# Nanobody mutations against a Xanthomonadaceae RHS repeat protein

A lone histidine, whose ring can both hydrogen-bond and stack, stood out among the strand residues of the binding site on this RHS repeat protein from Xanthomonadaceae. The site also offered leucines, threonines and acidic side chains, with a phenylalanine on one of its loops.

Target sequence: MFRQFYDNGVVKRQQLSYDPQGRLVQVLQALPDNEWRVLETSTYDAAGRVTERRQYADDGTAKHIDVNHYDANGRLIDQLAYGIPQGGLDPQVDEEGNPLPDNGFEGLSLLTTTTYQQAGNTAIGYDSADRLRGYRYQVLRNEQGSGASSPDGYTHTYRTTYQGADSYLTSTVTGTSTNSNYKTSNSTSTYDVWGQLESVRERTPGTGVEDRVRIFSLDQAGNILRRTEGQSDQAKHLDGDVWLR

Starting nanobody (VHH): QVQLQESGGGLVQAGGSLRLSCAASGGNLGPQQMAWFRQAPGKAREFAAGIDWEDGSTDYEDSVKGRFTISRDNAKNTMYLQMNSLKPEDTAVYYCAASTVYISRRFNKARYLQYWGKGTQVTVSS

The predicted pose of the binder on its target:
């Protein structure tokens, strides 16, 4: 299949390739002089869930590989991100010049992991209602060009607690880090009787404001009818629509 | 980066025992998952045993279950493989491998381990 579109005033031409099950497996992008380069590839498991996605530069070298692992119920176990670390690609040989084992990641380095399930760790994973109880984000290497100034090798831990009866659910996500440059974060979402997002309370680091509150009025289709913003105890009259108390 | 050094290999008669060690050093992160892989002459490198550094949970390839025991000493960043009831089929170069981040139950897959030792030879004579 071919497609053509405009992107920043430049015509882009792409060729899309599908496997026998009709799943997208490759995107080619047209280059000057009637050349084509692989822009992206996708790999799937037997259930049709994406397990790998690879992105390539114009010269055909890999720039990024995402890997997804799923449990038998189709929920994410973890996600792995491979790319070019700060300082450039790692050597593909050991210190004596012997080739390292081919790991299939095209010379890219593991940059980050996100863990949604860990056996033996009840703080990470899903509860009996398929709600995420917590997850861990690990930065092994900062990515080239990201602008990150923090040292490599740190962990963010996010915990979600749930409070309330079936009619009104509140979820609170608390984030902590082994990197002392990151402050503890807190975000609380409240849902109405229909399960739609009603409000978000956020803690804004470094501003002296402990909470930032957003309140949504939604229709049954989830469209925002009204949005109100402000600081916690004063939000009803600061920057938008009147709070209903 | 992390460096791995194996030791304890050698020649042993069938039915004998050996204990392999792998010391991890260097890097900003300690090991999170470690494993032993082995490669017999003319064969692909295969998983033998692995250990999660945080909770101590283990996994073994079927052909070594009950004969091999993997363990760790977190204070020394050292992993051990106790190999009992050795058979000529256990003859291989044994490689230590490690990841410094958690990857769920993937330490039995060589592709997900970032660091590798040079290997130690184990030879089991009949």
């Amino acid at each position: 299949m071919f497609r053509q579109f405009y992107d920043n005033g430049v015509v882009k031409r792409q060729q899309l390739s599908y496997d026998p099950q009709g799943r997208l497996v490759q995107v080619l992008q047209a280059l000057p002089d009637n050349e084509w380069r692989v822009l992206e590839t996708s790999t799937y498991d037997a259930a049709g869930r994406v397990t790998e996605r690879r992105q390539y530069a114009d010269d055909g070298t890999a720039k990024h590989i995402d890997v997804n692992h799923y449990d038998a119920n189709g929920r994410l176990i973890d996600q792995l991100a491979y790319g070019i670390p700060q300082g450039g690609l790692d050597p593909q040989v050991d210190e004596e010049g012997n080739p390292l084992p081919d790991n299939g990641f095209e010379g890219l380095s593991l940059l980050t992991t996100t863990t949604y399930q860990q056996a033996g760790n009840t703080a990470i994973g899903y509860d009996s209602a398929d709600r995420l109880r917590g997850y861990r984000y690990q930065v092994l290497r900062n990515e080239q060009g990201s602008g990150a100034s923090s040292p490599d090798g740190y962990t963010h831990t996010y915990r979600t607690t749930y409070q309330g009866a079936d009619s009104y659910l509140t979820s609170t996500v608390t984030g902590t880090s082994t990197n002392s440059n990151y402050k503890t974060s807190n975000s609380t979402s409240t849902y109405d009787v229909w399960g739609q997002l009603e409000s978000v309370r956020e803690r804004t680091p470094g501003t002296g404001v402990e909470d930032r509150v957003r309140i949504f009025s939604l229709d049954q289709a989830g469209n925002i009818l009204r949005r109100t913003e402000g600081q916690s105890d004063q939000a009803k009259h600061l920057d938008g629509d009147v709070w209903l108390r | 980066q992390v460096q791995l050094q194996e030791s304890g290999g050698g020649l042993v008669q069938a039915g004998g025992s050996l204990r392999l060690s792998c010391a991890a050093s260097g890097g900003n992160l300690g090991p999170q998952q470690m494993a032993w892989f082995r490669q017999a002459p003319g064969k692909a490198r295969e998983f033998a045993a692995g250990i999660d550094w945080e909770d101590g949970s283990t996994d073994y390839e079927d052909s070594v279950k009950g004969r091999f025991t993997i363990s760790r000493d977190n204070a020394k960043n050292t992993m051990y493989l106790q190999m009992n009831s050795l058979k000529p089929e256990d003859t291989a170069v044994y490689y230590c491998a490690a990841s410094t981040v958690y990857i769920s139950r993937r330490f039995n897959k060589a592709r997900y381990l970032q660091y590798w030792g040079k290997g130690t030879q184990v030879t089991v004579s009949s």

All structures and binding outcomes described here were computed, and however reasonable they look, none was measured. Residues are numbered sequentially along each chain, not by an antibody scheme.

The starting binder relied mostly on CDR3. Its Arg106, Arg111 and Tyr112 met a target patch that included Glu52, His69, Leu80 and Phe105, while its Val101 and Tyr102 lay near target Thr113, Thr115 and Gln138. From CDR1, Leu29 reached target Leu140. Each trial mutated the best design so far, called the template, and was compared with it.

## Trial 1: R106V+R111H

The CDR3 double mutant R106V+R111H was predicted to bind worse than the starting design. Binder Arg106 had rested against target His69 and hydrogen-bonded to it. Binder Arg111, though close to the like charge of target Arg54, had formed a salt bridge with Glu52, bonded to the Asn103 backbone and leaned on Phe105.

The mutant could not be placed reliably on the target. Shorter, largely uncharged side chains probably could not replace those interactions, but neither mutation could be blamed individually.

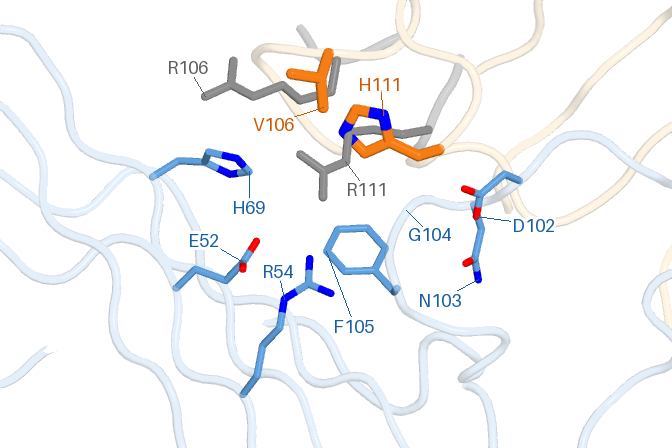
Close-up of R106V+R111H, with old side chains in gray, new ones in orange and target residues, including Glu52, Arg54, His69, Asn103 and Phe105, in blue. The close-ups each come from a single predicted structure, whose polar contacts are dashed; the text counts only contacts that most of the models share.

## Trial 2: R105G

R105G, in CDR3, came out ahead in the prediction and became the template. Neither the arginine nor the glycine kept a consistent contact with the target, and the salt bridge between binder Arg111 and target Glu52 was lost, so the contacts did not explain the gain. Glycine tolerates backbone angles that other residues resist, which may have eased the loop into place.

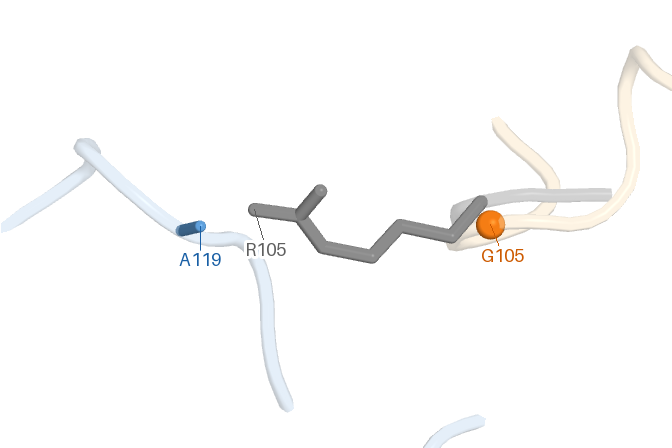
Close-up of R105G with target Ala119.

## Trial 3: L29Q+Y112V

Combining L29Q in CDR1 with Y112V in CDR3 was predicted to destabilize the complex severely, and both were discarded. Binder Leu29 had nestled against target Leu140 and Gly153. Binder Tyr112 had hydrogen-bonded to target His69 while fitting against that residue, Leu80 and Phe105.

No dependable bound arrangement emerged. A polar amide beside a leucine and a small valine in place of a broad ring could each have cost hydrophobic contact, and this trial did not separate the two.

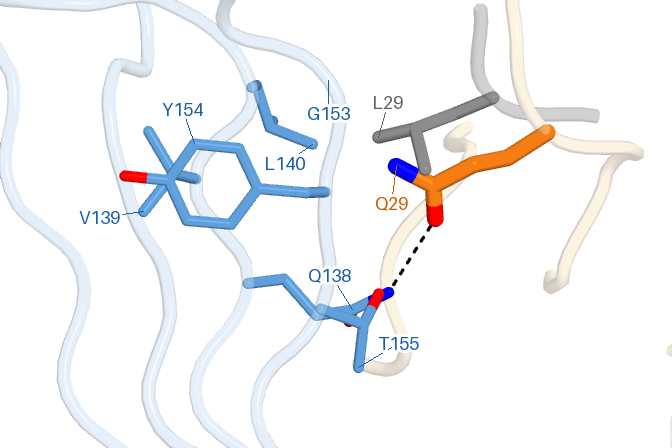
Close-up of L29Q with target residues including Leu140, Gly153 and Tyr154.

## Trial 4: R106Y

The CDR3 mutation R106Y was expected to hurt binding, so the template stayed unchanged. Tyrosine still lay against target His69 but lacked the hydrogen bond that arginine had made to it. Binder Gln114 also lost contact with target Leu140. Ring contact alone apparently did not make up for these losses.

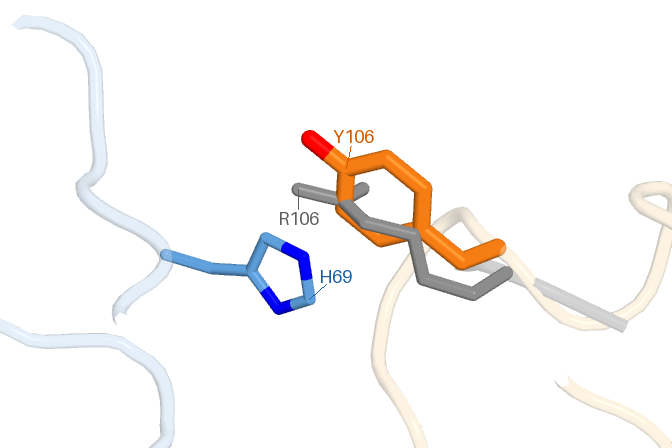
Close-up of R106Y with target His69.

## Trial 5: Y112L

With Y112L alone, the nanobody was predicted to bind far worse, and the tyrosine was retained. The mutant had no trustworthy placement on the target. Leucine is hydrophobic, but it offers neither a hydroxyl for target His69 nor a flat ring to span His69, Leu80 and Phe105.

This suggested that the patch needed more than a greasy side chain from CDR3. Losing binder Tyr112 might also have been enough to account for trial 3, leaving the effect of L29Q unknown.

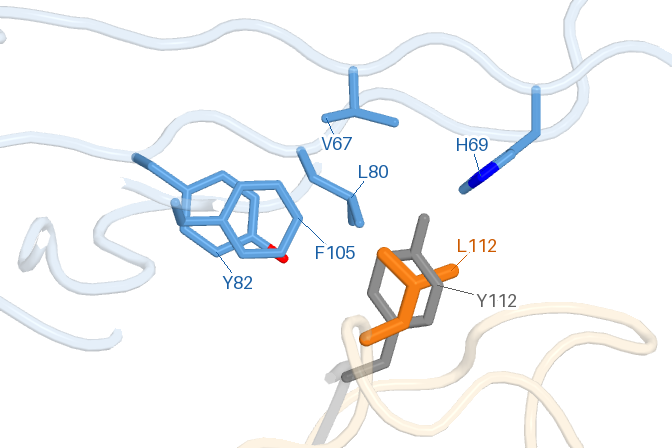
Close-up of Y112L with target Val67, His69, Leu80, Tyr82 and Phe105.

## Trial 6: V101A

V101A, in CDR3, was predicted to stabilize the complex and joined R105G in the template. Valine had contacted target Thr113, Gln138 and Leu140, and alanine kept Thr113 and Leu140. Elsewhere, binder Asn28 traded contact with target Gly153 for a hydrogen bond to Asp152, and binder Gln114 parted from target Leu140.

A branched side chain may have been slightly too bulky against these target strands, although the new CDR1 hydrogen bond could also have contributed.

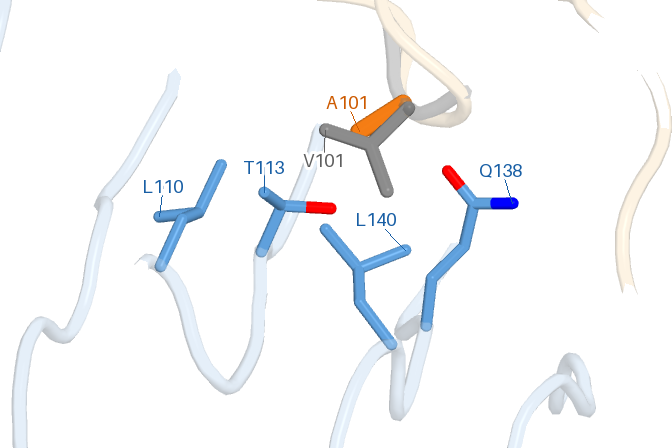
Close-up of V101A with target Leu110, Thr113, Gln138 and Leu140.

## Trial 7: Q32Y+Q33K

The CDR1 pair Q32Y+Q33K came out far behind in the prediction and was dropped. Binder Gln32 had only grazed target Arg136, and its replacement only grazed Gln138. Neither residue at binder position 33 engaged the target steadily.

Binder Thr100 and Tyr102 gained backbone hydrogen bonds to target Gln138, and Tyr102 also met target Arg136. However, binder Leu29 left target Leu140, and binder Arg111 lost its bond to the target's Asn103 backbone. The harm may therefore have been indirect, though these mixed changes did not readily explain its size.

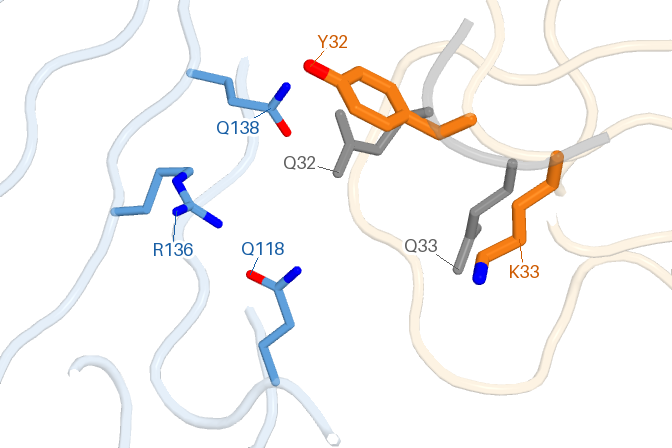
Close-up of Q32Y+Q33K with target Gln118, Arg136 and Gln138.

## Trial 8: R106Y

On the template that now carried V101A, R106Y left predicted binding about the same and was not adopted. Both arginine and tyrosine simply rested against target His69.

Unlike in trial 4, binder Arg106 had no hydrogen bond to that histidine to lose. This may be why the same mutation cost less here: the price of a substitution can depend on what the old residue is doing in the current template.

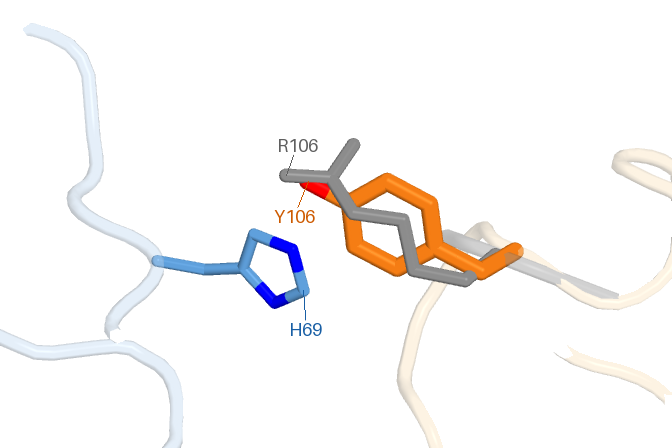
Close-up of R106Y with target His69.

## Trial 9: S104P

S104P, in CDR3, was predicted to bind worse, and the serine stayed. It had merely brushed target Ile77, Asp78 and Gln117, whereas proline sat firmly against Ile77 and Asp78. Binder Arg106 gained a salt bridge with target Asp78, and binder Tyr102 a backbone hydrogen bond to target Gln138.

These added contacts did not explain the setback. Proline restricts the backbone and removes its amide hydrogen, which may have strained this stretch of the loop.

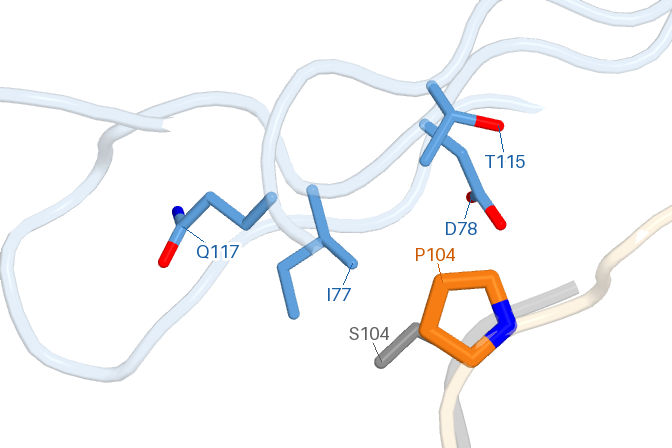
Close-up of S104P with target Ile77, Asp78, Thr115 and Gln117.

## Trial 10: N28G+A101L

N28G+A101L, spanning CDR1 and CDR3, was expected to hurt binding greatly and was rejected. Binder Asn28 had hydrogen-bonded to the backbone and side chain of target Asp152, and binder Ala101 had fitted against target Thr113 and Leu140. The mutant's position on the target was too uncertain to interpret.

Glycine removed the side-chain amide, while leucine added bulk where alanine had outperformed valine. Crowding at binder position 101 would fit both trials, but the loss of Asn28 could have mattered as much.

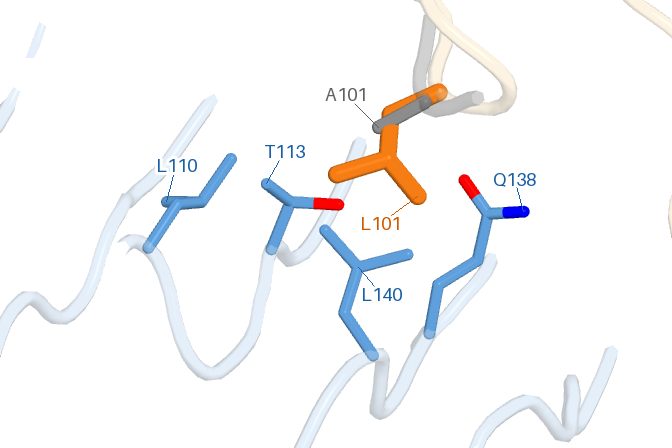
Close-up of A101L with target Leu110, Thr113, Gln138 and Leu140.

## Trial 11: Q32Y

By itself, Q32Y made no appreciable difference to predicted binding and was not carried forward. Where the CDR1 glutamine had skimmed target Arg136, tyrosine settled against target Gln138, which also gained a backbone hydrogen bond from binder Tyr102.

Since this was the same template as in trial 7, that large loss probably came from Q33K, either alone or in combination with the tyrosine.

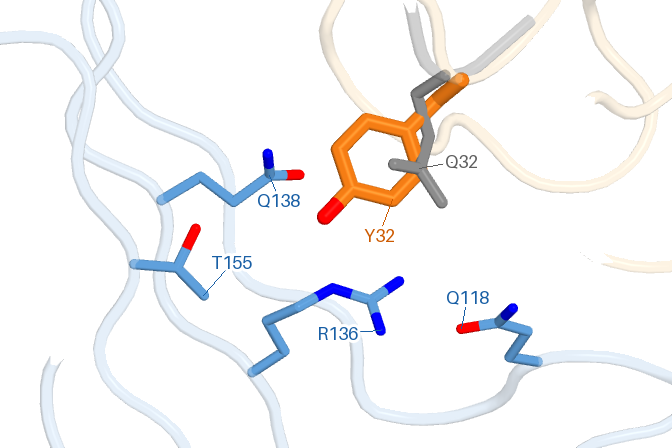
Close-up of Q32Y with target Gln118, Arg136, Gln138 and Thr155.

## Trial 12: Y102L

The CDR3 mutation Y102L was predicted to destabilize the complex and was set aside. Tyrosine had covered target Thr115 and Gln118. Leucine kept Gln118 and made a backbone hydrogen bond to target Gln138, but no longer reached Thr115. Binder Ala101 lost target Thr113, while binder Arg106 gained a salt bridge with target Asp78.

Leucine's branched, nonpolar shape may have suited this polar surface less well than the flat ring did.

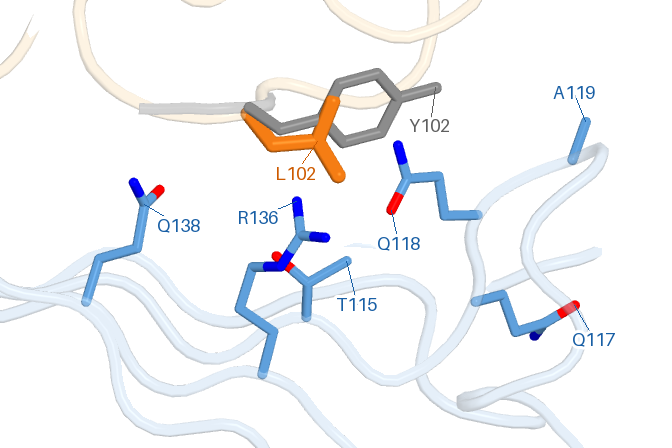
Close-up of Y102L with target residues including Thr115, Gln118 and Gln138.

## Trial 13: R106Q

R106Q came out level with the template in the prediction, so the CDR3 arginine remained. Glutamine lay against target His69 as arginine had. Binder Tyr102 gained a backbone hydrogen bond to target Gln138, and binder Arg111 recovered its salt bridge with target Glu52.

Together with trial 8, this suggested that binder position 106 needed no positive charge in this template, since quite different side chains could reach the histidine.

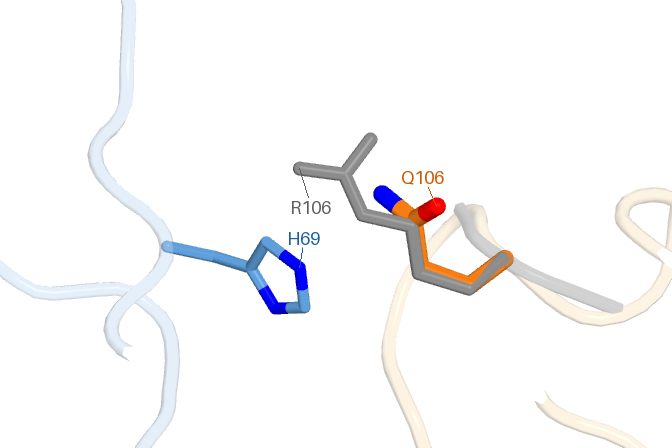
Close-up of R106Q with target His69.

## Trial 14: Y102A+K109E

Y102A+K109E, both in CDR3, was predicted to bind better and became the template. Binder Tyr102 had lain against target Thr115 and Gln118. Alanine instead made backbone hydrogen bonds to Thr115 and Gln138 and tucked against the latter. Neither lysine nor glutamate at binder position 109 held a lasting target contact.

Binder Thr100 gained a backbone bond to target Gln138, binder Ile103 met target Asp78, and binder Ser104 bonded to the target's Ala119 backbone. In exchange, binder Glu54 lost its hydrogen bond to target Gln118, and binder Ala101 left target Thr113 and Leu140.

Alanine may have let the loop backbone approach the target more closely than leucine had. The charge reversal at binder position 109 was never tested alone, however, so the credit belonged to the pair.

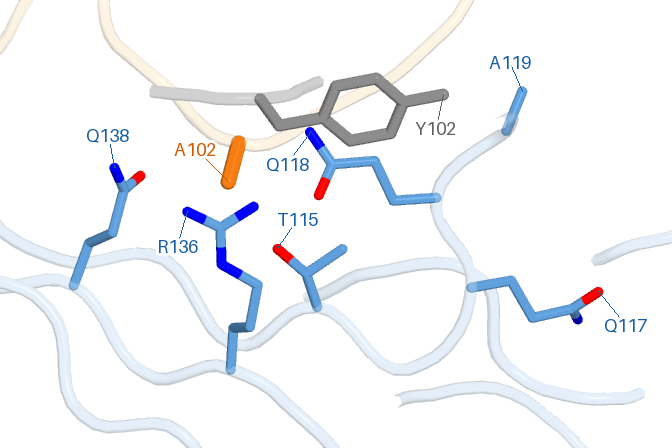
Close-up of Y102A with target Thr115, Gln118, Ala119 and Gln138.

## The resulting design

The best design carried V101A+Y102A+R105G+K109E. It was predicted to bind far better than the starting nanobody, with a confidently modelled interface.

Final sequence: QVQLQESGGGLVQAGGSLRLSCAASGGNLGPQQMAWFRQAPGKAREFAAGIDWEDGSTDYEDSVKGRFTISRDNAKNTMYLQMNSLKPEDTAVYYCAASTAAISGRFNEARYLQYWGKGTQVTVSS

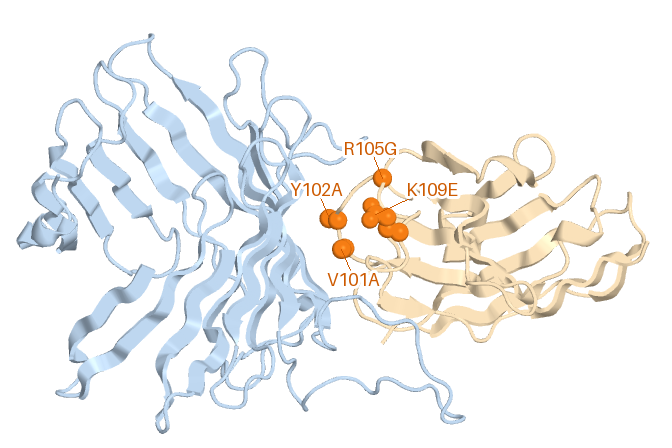
The whole final complex, with the target pale blue, the binder pale orange and side chains that differ from the start as orange spheres.

## What this target wants from a binder

The predictions most clearly favored tyrosine at binder position 112, hydrogen-bonded to target His69 and fitted against Leu80 and Phe105. Beside it, binder Arg111 paired with target Glu52. In CDR1, polar Asn28 bonded to target Asp152 and hydrophobic Leu29 covered target Leu140. These three binder residues looked worth keeping, although each was mutated only as part of a pair.

Along CDR3, the predictions favored small residues: alanine at 101, glycine at 105 and, together with Glu109, alanine at 102, where the backbone bonded to target Thr115 and Gln138. Binder position 106 accepted arginine, glutamine or tyrosine against target His69, though arginine beat tyrosine when it supplied a hydrogen bond.

The predictions disfavored aliphatic replacements for binder Tyr112, leucine at 102 and proline at 104, and, less certainly, lysine at 33 and bulk at 101. Overall, they favored an aromatic anchor on the histidine patch and a CDR3 trim enough to bring its backbone to the target's strands.